The starting design is a nanobody that sits across helices and loops of a DinB family protein from a Chloroflexota bacterium.

Target: MTNEPDRIIVQNRIDFVTGAVRRYVDDVDAVARLGVRAGELLEGRRAAALHAEPAEGEWSASRTLGHMIAYLRALQDQVTRMAWMTDPVLPVVDDEAEAERNAWTSQEPEQLLASLTGEVEAIEELLKYLPDSSWGRAGLHPMMGRRSIIQQVRGAVGHLDGHLDQVESALAAQGR

Starting design: EVQLVESGGGLVQAGGSLRLSCVASGIQKMYNDDAWYRQPPGNERDWVATIIWIETNAADSVKGRFTVSRDNAKNTLYLQMNSLEPEDTATYYCWDQPKHIWGQGTLVTVSS

This is the structural model for those sequences.
Amino acid sequence: MTNEPDRIIVQNRIDFVTGAVRRYVDDVDAVARLGVRAGELLEGRRAAALHAEPAEGEWSASRTLGHMIAYLRALQDQVTRMAWMTDPVLPVVDDEAEAERNAWTSQEPEQLLASLTGEVEAIEELLKYLPDSSWGRAGLHPMMGRRSIIQQVRGAVGHLDGHLDQVESALAAQGR
Amino acid sequence: EVQLVESGGGLVQAGGSLRLSCVASGIQKMYNDDAWYRQPPGNERDWVATIIWIETNAADSVKGRFTVSRDNAKNTLYLQMNSLEPEDTATYYCWDQPKHIWGQGTLVTVSS
């Protein structure tokens, strides 16, 4: 299934208004904290601990981190589309395809952390310079229906923070 | 070889309630990016409701009447359907986004 928008009509958009009140600073900061928390969880961890599945059929810490990386990449695309397009169809993650392409469970902890923090920083930069008026722009999410940038950012923070809880649990099962 | 199995469908009178369940086979976990879709007779499959971690949303046509939830201990996704209308007649499917798989479906028939 592709999530490409069928009807992209690019119009003259006013993308950023300098001097606008920064109403969503707390939401941008919440995104940034995901990277900080991931760094704290991975501090001193060995690859074997990240790759071990805590139980049969459960994702390892590295598989979960890979999902988060892919999710952040999709979020960046979603926000970009909503900022520049009218009611775009929003791309979502195909986790099995991304796992095959990236081989998350074969990567070193430093590679995974660098990828995750790089995506967090990319999203942070995108959001930091969005005008407040853009945060209400919306798209069509295949699984959540009509969603605004506000909703997607806040939802992503909660979702990914939950996955960091999952990472923490998987690592605790392995010891230090 | 993971399978999603829906249950709880059946015949119900308008105004009634049903609770659908969806469970992954074996010990496989659903990772909380899950949705319900439905296919009315002779029509395309439509989105019904989604849960992503703790956040939920539902289609406007069912909002306020249908609630999606999950029980992690039982590895089960639920759809509570209240105030059912004949227009809700459809085969209901669960979808697990991370594994990219559909269930087999469970038929719900709402009689007037």

All structures and binding effects here are computed, and experiments would be needed to confirm them. Numbering is sequential along each chain, not by an antibody scheme.

The binder's CDR1 lies along the target's E56–W59 loop and reaches target H159. CDR2 and framework W47 cover the target's M143–R147 stretch, with CDR2 extending onto the H159 helix. CDR3 touches target W59, V93–D95 and M143. Each step mutates the parent sequence, the best binder so far.

## Step 1: Y31W, D33G

Y31W with D33G is predicted to be strongly deleterious. In the parent sequence, Y31 hydrogen-bonds to the backbone of target W59, and D33 to target H159. Glycine cannot replace that side-chain bond, but the variant has no reliable pose, and either mutation could be responsible.

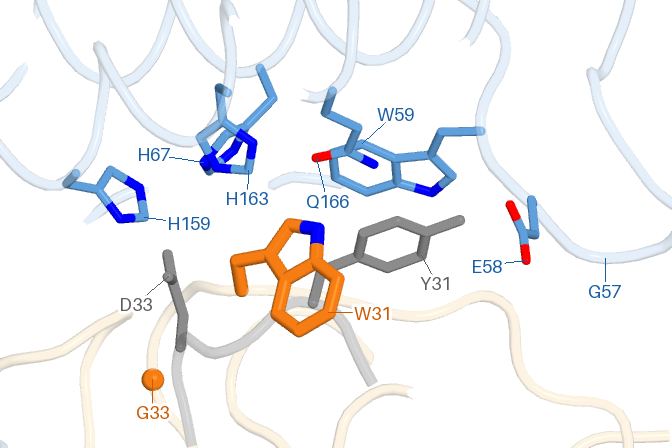
Y31W and D33G near target W59 and H159, with old side chains gray, new ones orange and target residues blue. Each close-up shows one of several predicted models, with close polar atoms joined by dashes; some don't hold up in repeat predictions, and the text doesn't count them.

## Step 2: D33E, I52Q, Q97Y

Predicted affinity rises with D33E, I52Q and Q97Y, which all enter the parent sequence. E33 hydrogen-bonds to target H67 as well as H159, while Q52 stays against target H159 but leaves M144. Y97 keeps the backbone bond to target V93 and adds packing there and on H67. Fuller engagement of the histidines may explain the gain.

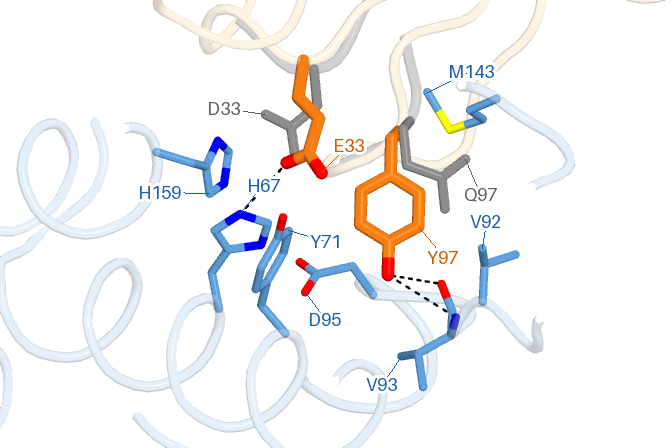
Q97Y and D33E with target H67, V93, M143 and H159.

## Step 3: I27F, W53Y

I27F and W53Y are predicted to diminish binding. F27 loses the isoleucine's contact with target E56 and G57. Where W53 spans target H159, G162 and H163, Y53 touches only G162, suggesting that the smaller ring covers this helix less well.

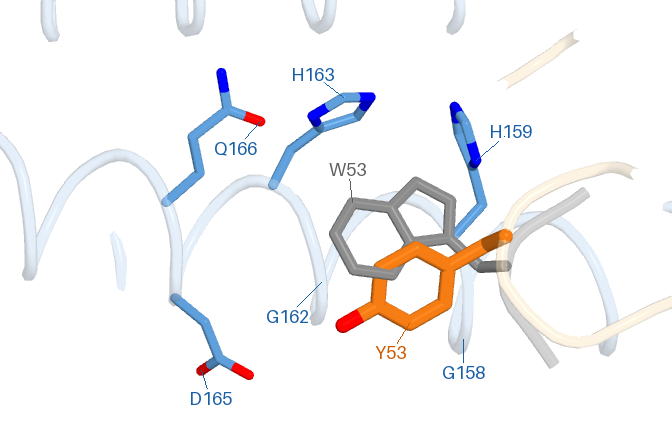
W53Y beside target H159, G162 and H163.

## Step 4: D34I, Y97Q, K99R

With D34I, Y97Q and K99R, predicted affinity falls. Binder positions 34 and 99 only graze the target, before and after. Q97 retains target M143 but gives up H67 and V93, and the salt bridge from binder K29 to target E58 also disappears.

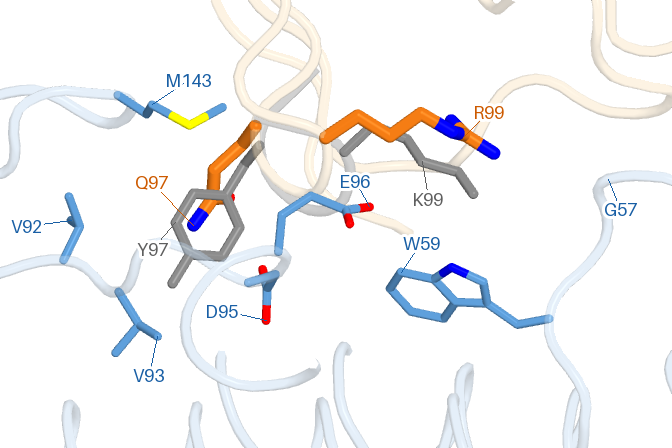
Y97Q and K99R near target V93, E96 and M143.

## Step 5: W53V, H100D

The pair W53V and H100D is predicted to be deleterious. Valine still meets target H159 but falls short of G162 and H163. D100 loses the histidine's hydrogen bond to target D94, possibly because like charges repel.

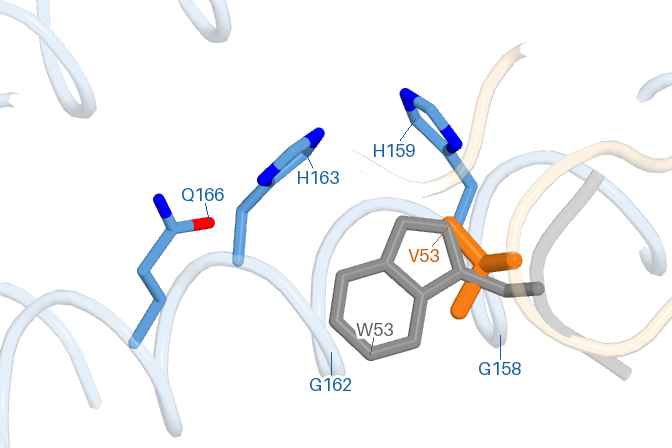
W53V alongside target H159, G162 and H163.

## Step 6: I27E, K29S, D34Y

Predicted affinity falls sharply with I27E, K29S and D34Y, and the binder's placement becomes uncertain. Serine removes the charge that pairs with target E58, while E27 puts an acid where isoleucine meets target E56. Both plausibly suit this acidic loop poorly.

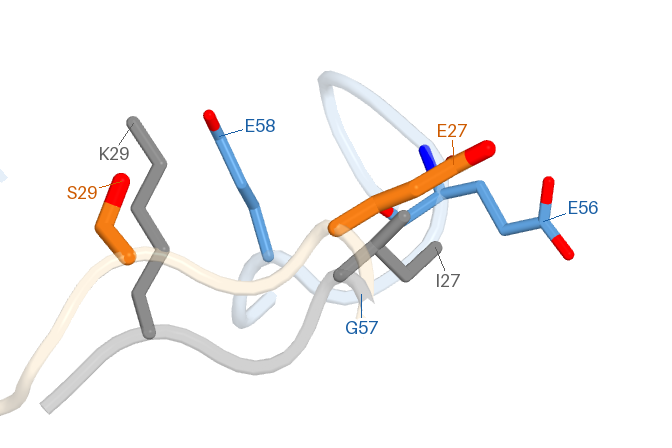
I27E and K29S laid onto the parent's pose, near target E56, G57 and E58.

## Step 7: I27L, T50Y, Q52R

Together, I27L, T50Y and Q52R are predicted to diminish binding greatly. The small T50 hydrogen-bonds to the backbone of target M143, and Q52 rests on target H159. Larger residues may crowd these sites, though no dependable pose shows it.

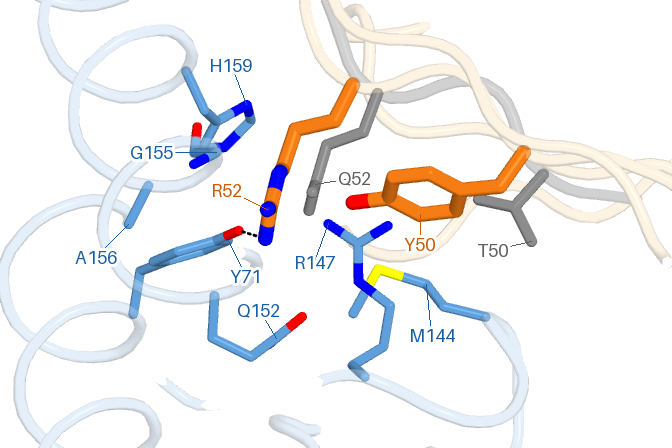
Q52R and T50Y with target M144, R147 and H159.

## Step 8: Q52F, P98F, K99R

Q52F, P98F and K99R bring a steep fall in predicted affinity. Bulky rings replace the binder's glutamine on target H159 and its proline on target W59. Poor fit is possible, but the geometry is too uncertain to tell.

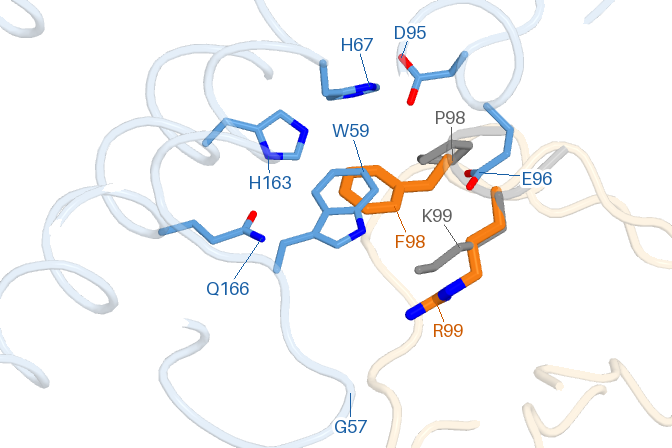
P98F and K99R overlaid on the parent's pose, near target W59 and E96.

## Step 9: Y31N, A35H, K99M

The combination of Y31N, A35H and K99M is predicted to be highly deleterious. Y31 lies against target W59 and Q166 in the parent sequence, whereas A35 and K99 make only glancing contact. Without a trustworthy new pose, the contacts cannot identify the cause.

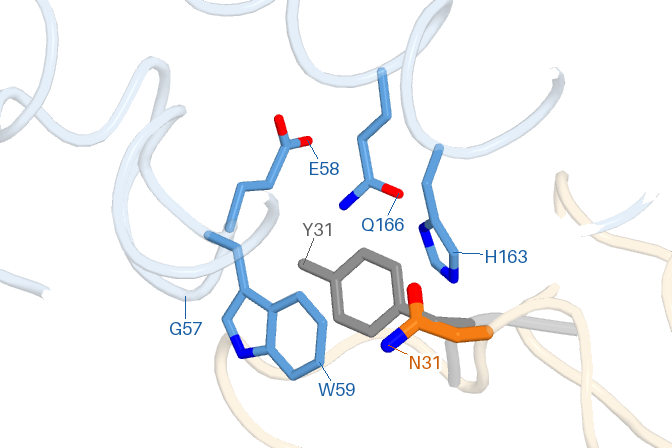
Y31N placed on the parent's pose, beside target W59 and Q166.

## Step 10: I27S, W95A, P98H

I27S, W95A and P98H are predicted to diminish binding severely, leaving no well-defined complex. The old side chains lie against target E56 and G57, M143, and W59, respectively, so the variant may shed nonpolar packing in several places at once.

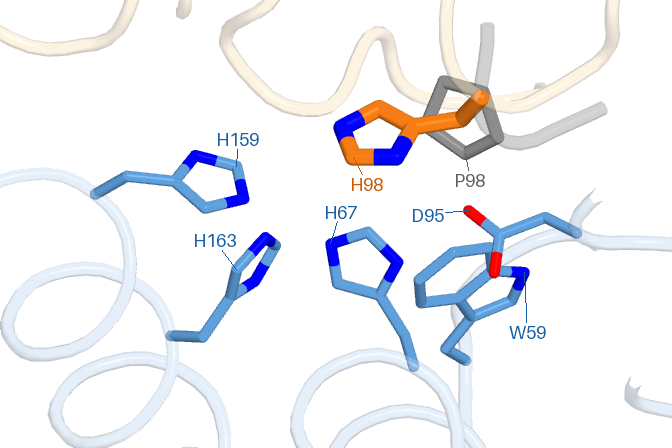
P98H near target W59, H67 and D95.

## Step 11: Y31R, E33K, D34E

Predicted affinity falls steeply with Y31R, E33K and D34E. No convincing pose emerges, but charge reversal at binder position 33 is a reasonable suspect: glutamate can accept hydrogen bonds from target H67 and H159, and a charged lysine cannot.

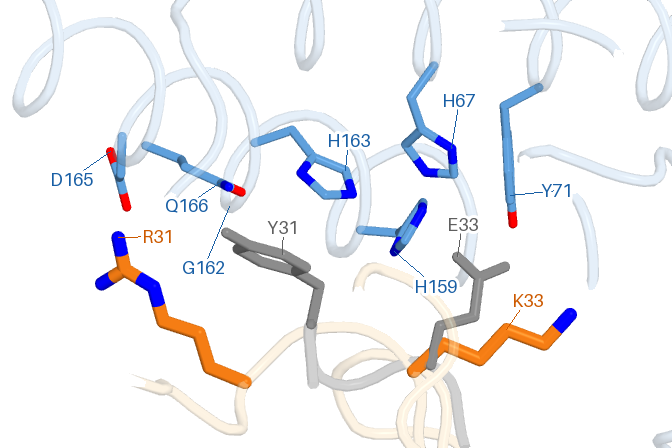
E33K and Y31R with target H67, H159 and Q166.

## Step 12: Y31N, E55D, P98G

Y31N, E55D and P98G are predicted to boost binding, and all join the parent sequence. N31 stays against target W59 but trades the backbone bond there for one to target Q166. The shorter D55 keeps the salt bridge to target R147 and shifts its packing from M144 to G155. G98 merely brushes target W59.

Contacts elsewhere are both gained and lost, so no single mutation earns the credit. Still, asparagine is evidently tolerated at position 31, which suggests that the loss in step 9 depends on its companions.

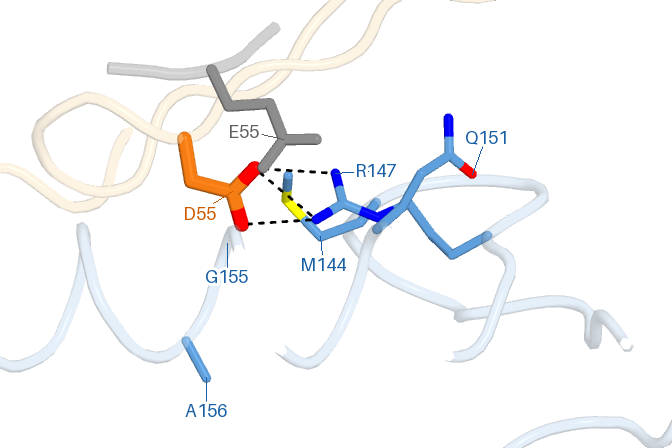
E55D among target M144, R147 and G155.

## Step 13: N31S, Q52F, W53A

N31S, Q52F and W53A are predicted to be very deleterious. They replace side chains that hydrogen-bond to target Q166, H159 and H163, respectively, and remove the broad indole. The pose is unresolved, perhaps because so much of the hold on this helix is gone.

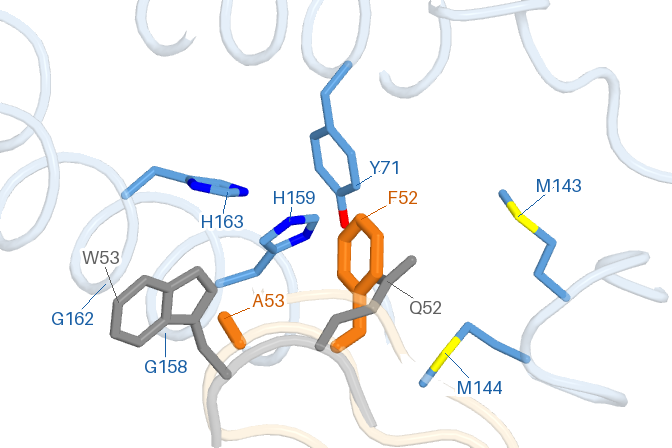
Q52F and W53A set onto the parent's pose, near target H159 and H163.

## Step 14: E33F, Q52F

With E33F and Q52F, predicted affinity falls markedly and no reliable pose remains. In the parent sequence, E33 now hydrogen-bonds to target H67, H159 and H163, and Q52 to target H159. Phenyl rings cannot supply those bonds, a likely reason for the loss.

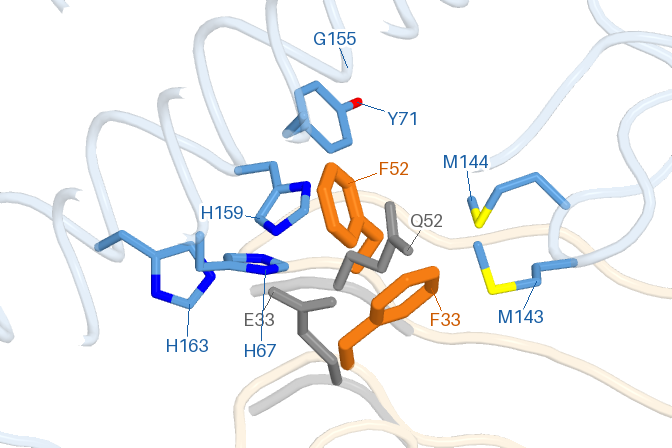
Q52F and E33F laid onto the parent's pose, by target H67, H159 and H163.

## Step 15: N31R, T50I, Y97S

N31R, T50I and Y97S are predicted to diminish binding substantially. The binder adopts a different pose, with R31 leaving target W59 and Q166 for a salt bridge to target D165. S97 loses its packing on target M143. I50 touches that methionine but, lacking a hydroxyl, forfeits the bond to its backbone.

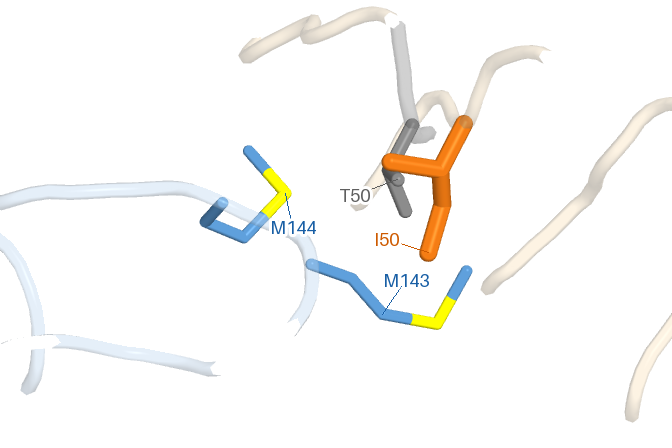
T50I next to target M143 and M144.

## Step 16: I27A, T56A, Y97Q

I27A, T56A and Y97Q are predicted to be beneficial and are carried forward. Binder positions 27 and 56 are already marginal, and Q97 makes less contact with target M143 than tyrosine does, so the contacts do not explain the gain. Unlike in step 4, Y97 has no steady hold on target H67 or V93 to lose.

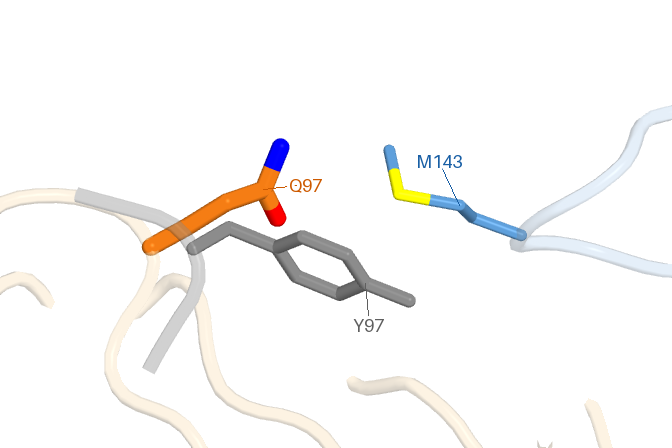
Y97Q beside target M143.

## Step 17: E33D, H100N

Predicted affinity rises with E33D and H100N, giving a new parent sequence. Aspartate preserves the hydrogen bonds to target H67, H159 and H163, so glutamate's extra length appears unnecessary here. N100 draws back from target E96, while binder W95 gains packing on target M143. Either mutation could account for the benefit.

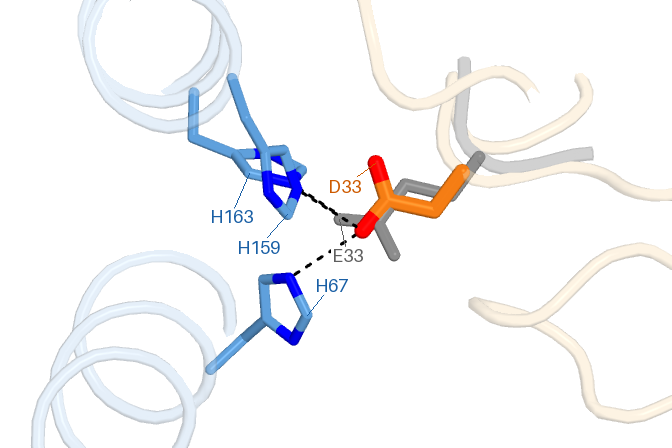
E33D with target H67, H159 and H163.

## Step 18: T50W, D55M, N100K

T50W, D55M and N100K are predicted to be severely deleterious. They remove the hydroxyl that bonds to the backbone of target M143 and the charge that pairs with target R147. These losses probably matter more than changing the peripheral N100, although the new pose is uncertain.

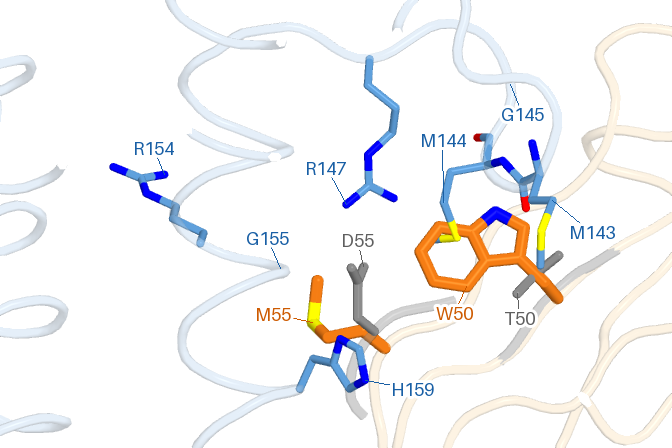
D55M and T50W overlaid on the parent's pose, near target M143, M144 and R147.

## The resulting design

The best design comes from step 17, with predicted binding far better than at the start. It carries I27A, Y31N, I52Q, E55D, T56A, P98G and H100N, while positions 33 and 97 have returned to their original residues.

Final design: EVQLVESGGGLVQAGGSLRLSCVASGAQKMNNDDAWYRQPPGNERDWVATIQWIDANAADSVKGRFTVSRDNAKNTLYLQMNSLEPEDTATYYCWDQGKNIWGQGTLVTVSS

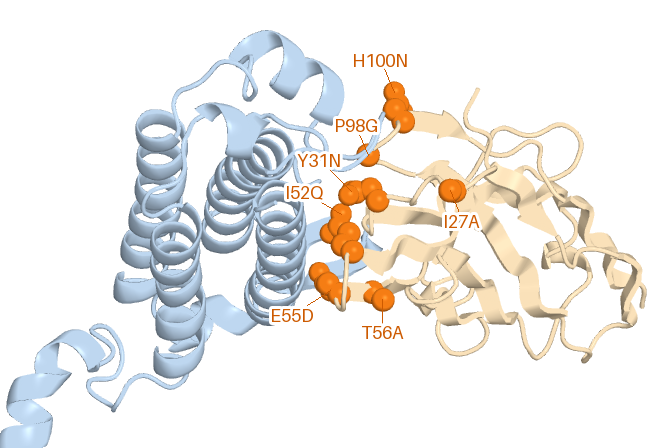
The final complex, with the target pale blue, the binder pale orange and side chains that differ from the start as orange spheres.

## What this target wants

Because the mutations come in groups, preferences at single positions are inferred. The predictions favor an acid at binder position 33, facing target H67, H159 and H163, with glutamine at 52 and a broad tryptophan at 53 along the H159 helix. Asparagine at 31 suits target W59 and Q166, and a short acid at 55 pairs with target R147. Binder W47, T50 and N57 combine backbone hydrogen bonds with packing at target M143 and M144, supported by packing from binder W95.

The predictions disfavor variants that lose the acid at binder position 33, shrink W53, put phenylalanine or arginine at 52, or replace the small, hydrogen-bonding T50 with a bulky or purely nonpolar side chain.